# Minibinder design against a bacterial transcriptional regulator

Target, a bacterial transcriptional regulator: MKAIIEVKRRGSVFNPARKQIAEAGRGRTPDYRLSFESARTLFAELTPARLDLLNTLRGLGPSSVYALAKAAGRNYSNVHTDIARLTELGLVDRNEDDTVEVKFNAVEIRMALEQAA

Starting binder: SEASSIYRQLLRTAEVFAKVAGFSGLSKDTIKKMFKSPDSASGVLELLELFFEKFEEYAKKNDDDDDDEDRERADRLLQRLIFLAVQLAAAS

Co-folded model of the target and the binder:
């Protein structure tokens, strides 16, 4: 299962939903699809530090935020903030025991360029 | 269980979506009642279409707005909700 993060001009939320439903109807495990209207808004949320944190957490498996911060060599308060944002984006899952994890095996960032005039 | 974990994430995400999208009528109890009705993949898909219709009404109504960031945030939360609902249906 992958996370596919796209820069797309503003469009209907319904089009991404149809794609996920179609993949499920084919018996495939659906990939997570998330879109941003610009590269600016994408990289404002998905900073290099947050992307590195995703990879570190994937390697650890389910972990407390404290253990994650220690493994990443980062300040706990900053990691806690980054995890909160990544959880809202759906890139991090928070479990009932308050551990966090990454269930995706890859993150792909895609941006279609404009047609030439 | 996997389904139980997905369901709890769905409820939590739906609460955040309702706040960001300005849907004061989507309480925790309302969302819980809606999910008690679906007994199949088609029931979950029907719920997804209801959320999409509500969001389209919000987008048209909120055409004026100072805060495009809240609209984009609501769009992404709806995408997360759809994914969680599809995962819940697949896990059933």
């Amino acid at each position: 299962m992958k996370a596919i993060i796209e820069v797309k001009r503003r469009g209907s939320v319904f089009n991404p939903a149809r794609k996920q439903i179609a993949e499920a109807g084919r018996g495939r495990t659906p990939d997570y699809r998330l879109s941003f209207e610009s590269a600016r808004t994408l990289f404002a949320e998905l900073t290099p530090a947050r992307l590195d944190l995703l990879n570190t957490l994937r390697g650890l498996g389910p972990s407390s935020v404290y253990a994650l911060a220690k493994a990443a060599g980062r300040n706990y308060s900053n990691v806690h903030t980054d995890i909160a944002r990544l959880t809202e984006l759906g890139l991090v899952d928070r479990n009932e025991d308050d551990t966090v994890e990454v269930k995706f095996n890859a993150v792909e960032i895609r941006m279609a360029l404009e047609q030439a005039a | 269980s996997e389904a139980s974990s997905i369901y709890r994430q769905l409820l939590r995400t739906a609460e955040v979506f309702a706040k960001v999208a300005g849907f004061s009528g989507l309480s925790k109890d309302t969302i819980k009642k809606m999910f008690k009705s679906p007994d199949s993949a088609s029931g979950v898909l029907e719920l997804l279409e209801l959320f999409f219709e509500k969001f389209e009404e919000y987008a048209k109504k909120n055409d004026d707005d100072d805060d495009d960031e809240d609209r984009e945030r609501a769009d992404r939360l709806l995408q997360r909700l759809i994914f969680l609902a599809v995962q819940l249906a697949a896990a059933s």

All structures and binding outcomes here are computed predictions, not measurements.

## 1. A59R + R71L + R73Y + D75Y

What this variant does to predicted binding, relative to the starting design, is reduce it. Binder Leu71 gives up a salt bridge to target Glu37, and Tyr73 another to target Glu88. Binder Tyr75 gains contact with target Arg10 and Val13, while Arg59 stays out of contact. The lost charge pairs may outweigh the added packing.

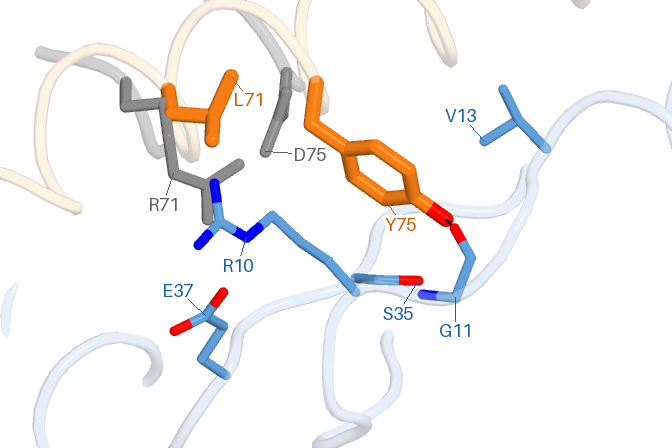
D75Y and R71L near target Arg10, Val13 and Glu37, with old side chains gray, new ones orange and target residues blue. In every panel, a dashed line is a polar contact in that particular model; the description keeps to bonds found in a majority of the models.

## 2. E49N

As for E49N, the binder is predicted to end up binding worse. Binder Glu49 only grazes target Phe14, and asparagine makes no lasting contact. Elsewhere, binder Leu78 and Val86 lose touch with target Val13 and Pro30, so the effect may be indirect.

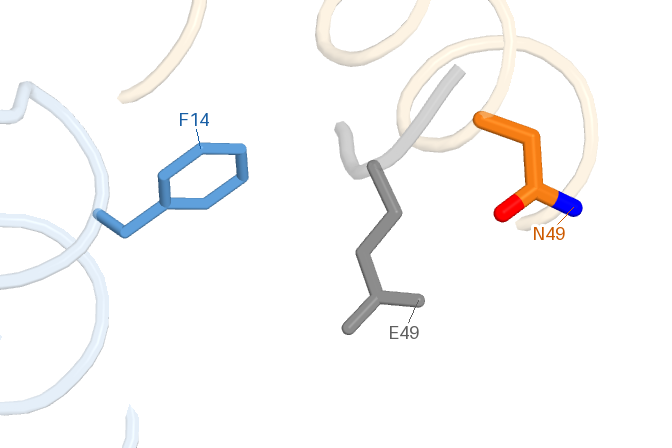
E49N beside target Phe14.

## 3. Q9T + V20L + D75T + A89I

With these substitutions, the predicted affinity rises. Binder Thr75 removes a negative charge near target Glu37, and Ile89 reaches target Ala24. Binder Thr9 drops a contact with target Asp93, and position 20 stays off the interface. Less repulsion and more nonpolar packing are plausible causes, though neither is isolated. This becomes the baseline.

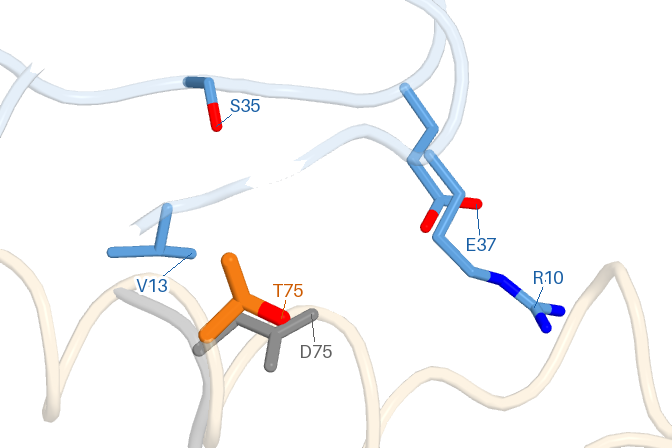
D75T near target Val13, Ser35 and Glu37.

## 4. F83Y

The predicted effect of F83Y is to reduce binding. Binder Phe83 rests against target Met1, Asp31, Tyr32 and Phe104. Tyrosine adds a hydrogen bond to the backbone of target Pro30 but loses Met1, suggesting that this partly nonpolar site accommodates a hydroxyl poorly.

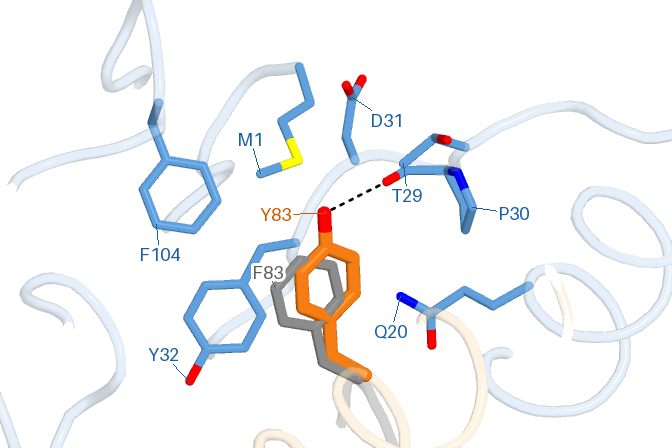
F83Y among target Met1, Pro30, Tyr32 and Phe104.

## 5. E2N + E56I + E72D + R76W

As for this set, the binder is expected to bind worse. Binder Trp76 covers more target surface than arginine, adding Glu45, Arg85 and Leu89, and Ile56 keeps target Phe14. However, the shorter binder Asp72 loses hydrogen bonds to target Thr41 and the Glu37 backbone, and Asn2 loses a salt bridge to target Lys103. Bulk apparently cannot replace these polar links.

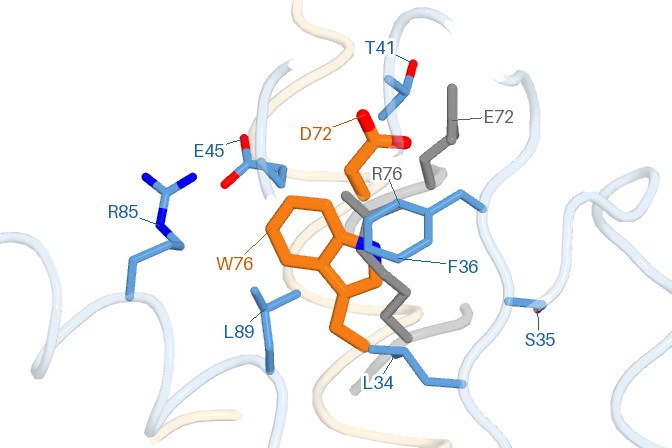
R76W and E72D near target Leu34, Phe36, Thr41 and Leu89.

## 6. E72D + R76T + R80Q + A90V

With these four, the computed affinity falls. Binder Asp72 pairs with target Arg10 but again loses its hydrogen bonds. Binder Thr76 touches target Leu89 in place of Leu34 and Phe36, Gln80 loses a hydrogen bond to the target's Thr87 backbone, and Val90 still meets target Ala24. The shorter side chains may lack the necessary reach.

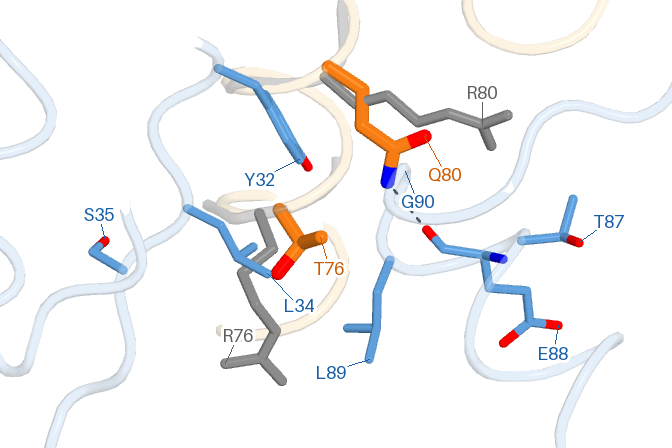
R80Q and R76T near target Tyr32, Leu34, Glu88 and Leu89.

## 7. V86A

What V86A does to modelled binding is improve it. Binder Val86 contacts target Gln20, Ile21, Ala24 and Pro30. Alanine keeps only Pro30, while binder Ile89 gains target Ile21. A smaller side chain may let the helix settle more comfortably. V86A joins the baseline.

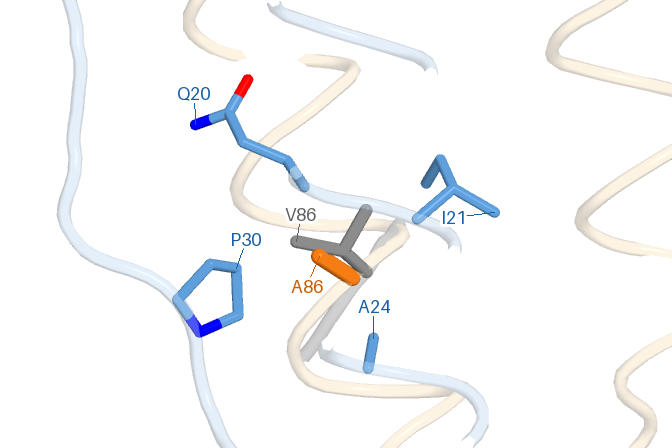
V86A among target Gln20, Ile21, Ala24 and Pro30.

## 8. L78A

As for L78A, the binder ends up binding far worse in the prediction. Binder Leu78 lies against target Val13, which alanine does not reach. That is a small loss for so large an effect, so the leucine may also support the binder's own fold.

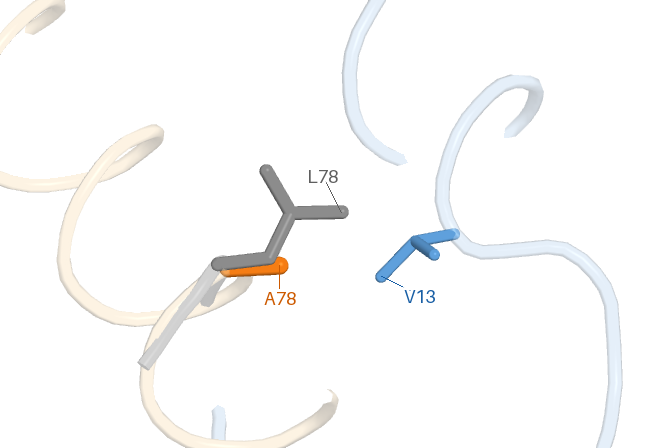
L78A opposite target Val13.

## 9. E2Q + R8F + L48A + E72D

With this combination, the expected affinity falls. Binder Gln2 and Phe8 forfeit salt bridges to target Lys103 and Glu96, and Ala48 loses target Ile21. Binder Asp72 keeps the hydrogen bond to the target's Glu37 backbone but not to Thr41. Any of these losses could contribute.

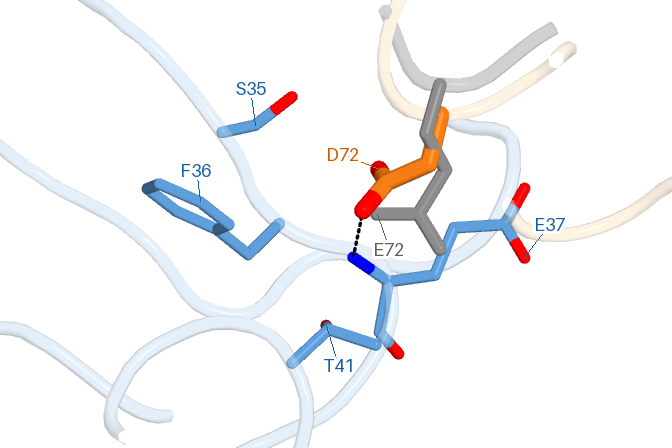
E72D near target Phe36, Glu37 and Thr41.

## 10. R8E + T75Y + Q87E + A90F

The predicted effect of this variant is weaker binding, despite several new contacts. Binder Tyr75 meets target Arg10 and Val13, Glu87 pairs with target Lys103, and Phe90 lies along the target loop from Gly27 to Pro30. Against that, the salt bridges from binder positions 8 and 71 to target Glu96 and Glu37 disappear, which may matter more.

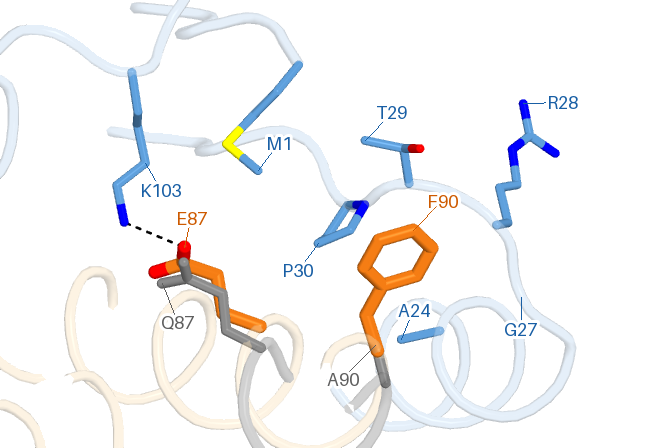
A90F and Q87E near target Gly27 to Pro30 and Lys103.

## 11. L45V + D64W + A86V + A90D

As for these substitutions, the binder is modelled as binding far worse. Binder Val86 regains target Ile21 but reverses a favorable change, and Asp90 trades packing on target Ala24 for a charge with no partner. Both are plausible costs. Binder Val45 still only brushes target Ile21, and the Trp64 backbone hydrogen-bonds to target Arg10.

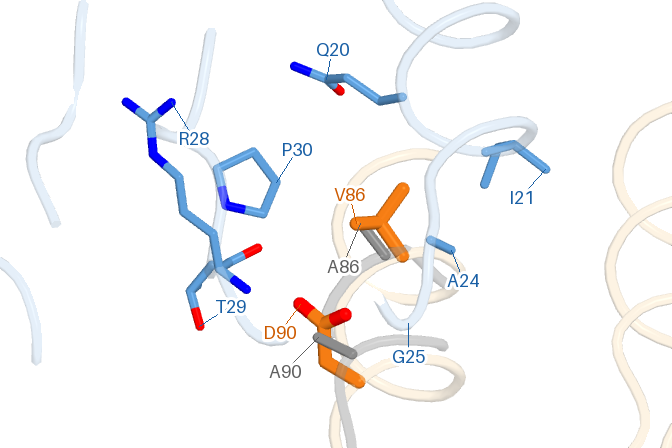
A86V and A90D near target Ile21, Ala24 and Pro30.

## 12. F52Y + E56L + D67G + Q79K

With this set, the predicted affinity falls sharply. Binder Gln79 hydrogen-bonds to both the backbone and side chain of target Ser35. Lysine loses the backbone bond and the packing on target Arg33 and Leu34, perhaps because it cannot both donate and accept as an amide does. Binder Tyr52 loses target Ala17, while Leu56 and Gly67 make no stable contact.

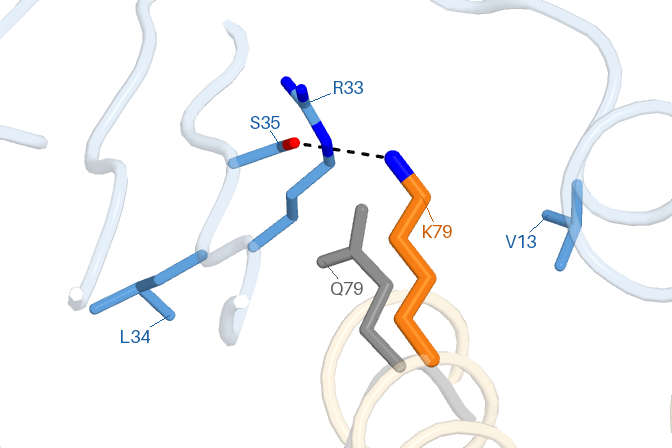
Q79K near target Val13, Arg33, Leu34 and Ser35.

## 13. F52V

What F52V does to computed binding is improve it. Binder position 52 keeps target Phe14 and exchanges Ala17 for Arg18. Binder Phe55 now reaches target Phe14, and Leu45 meets target Ile21 and Ala24, although other contacts lapse, including binder Leu78 with target Val13. Removing the ring probably lets the binder's third helix lie closer to the target. F52V enters the baseline.

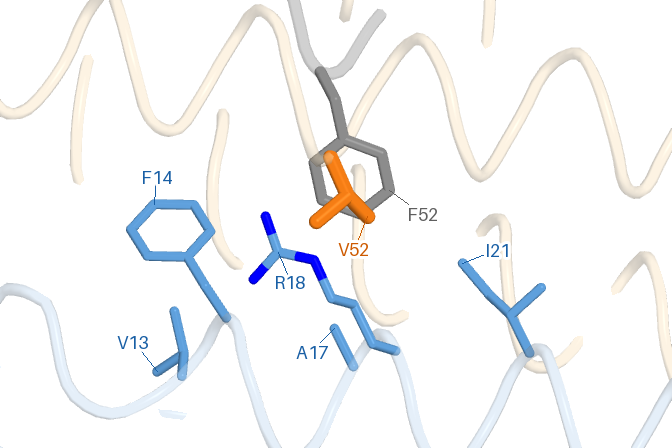
F52V near target Phe14, Ala17 and Arg18.

## 14. S4E + E56I + R76Y + Q87R

As for this variant, predicted binding ends up far worse. Binder Ile56 loses the salt bridge to target Arg18, and Arg87 gains packing but brings a positive charge near target Lys103. Binder Tyr76 swaps target Ser35 for Leu89, and Glu4 makes no contact. Poorer charge matching is a likely contributor.

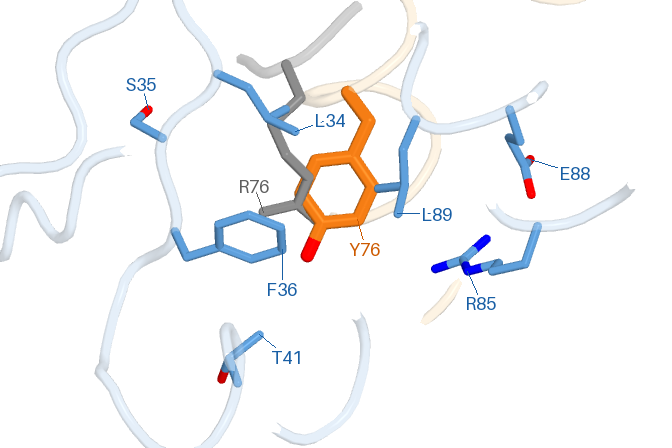
R76Y near target Leu34, Ser35, Phe36 and Leu89.

## 15. S5A + V52F + E72Y + A86S

With these changes, the modelled affinity drops steeply. Binder Tyr72 loses the hydrogen bonds to target Glu37 and Thr41. The ring returns at binder position 52, and Leu45 loses target Ile21 and Ala24, consistent with crowding. Binder Ser86 keeps target Pro30, and Ala5 loses only a faint contact with target Glu96.

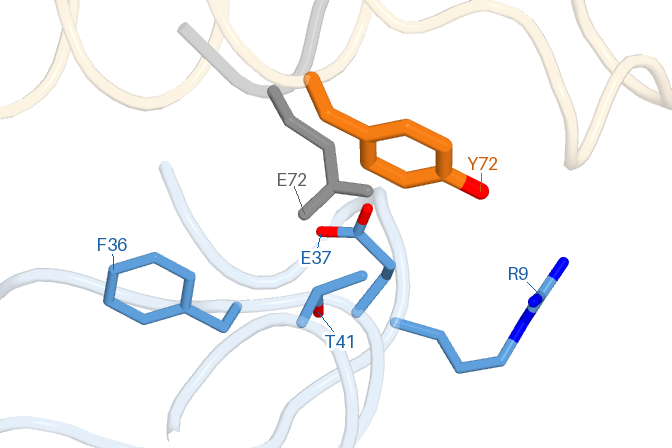
E72Y near target Phe36, Glu37 and Thr41.

## 16. V44I

The predicted effect of V44I is to improve binding. Neither side chain at binder position 44 makes a steady target contact, so the interface offers no direct explanation. The extra carbon may adjust internal packing, since binder Val52 and Ala86 gain target Ala17 and Ala24, respectively. V44I is retained.

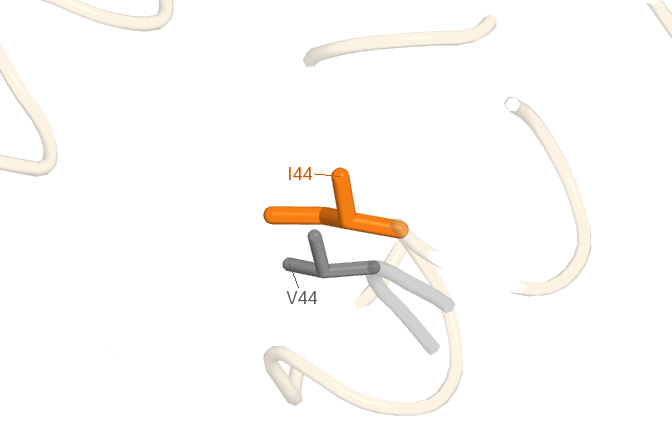
V44I, with no target residue close enough to be drawn.

## The resulting design

The best design carries Q9T + V20L + V44I + F52V + D75T + V86A + A89I. It is predicted to bind far better than the starting design, with a confidently modelled interface.

Final binder: SEASSIYRTLLRTAEVFAKLAGFSGLSKDTIKKMFKSPDSASGILELLELFVEKFEEYAKKNDDDDDDEDRERATRLLQRLIFLAAQLIAAS

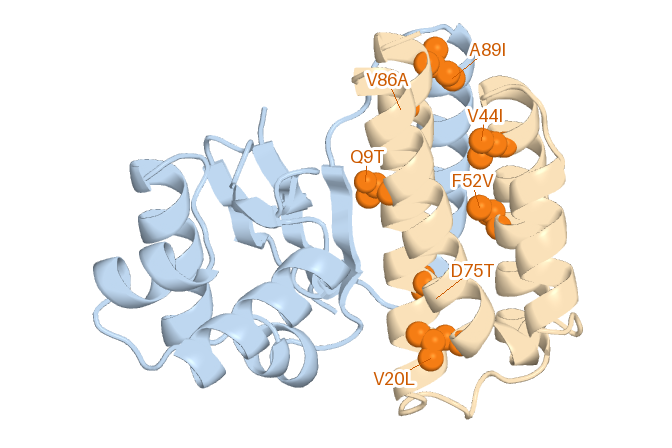
The final complex, with the target pale blue, the binder pale orange and side chains that differ from the start as orange spheres.

## What this target wants

The predictions favor close nonpolar packing along the target helix from Phe14 to Ala24, supplied by binder Leu45, Val52, Phe55, Ala59, Ile82 and Ala86. Single substitutions support small side chains at binder positions 52 and 86, isoleucine at 44, leucine at 78 and glutamate at 49. They also favor phenylalanine over tyrosine at 83, against target Met1, Tyr32 and Phe104.

Beside that patch, the predictions favor long polar side chains. Binder Gln79 hydrogen-bonds to target Ser35, Glu72 to target Thr41 and the Glu37 backbone, and Arg80 to the target's Thr87 backbone, while Arg76 lies along target Leu34 to Phe36. Binder Arg8, Glu56, Arg71 and Arg73 pair with target Glu96, Arg18, Glu37 and Glu88, respectively. This evidence is less direct, because these positions change only in combinations.

The predictions argue against trading those polar links for bulk, crowding binder positions 52 and 86, or placing a positive charge near target Lys103. Extra contacts alone do not reliably improve predicted binding.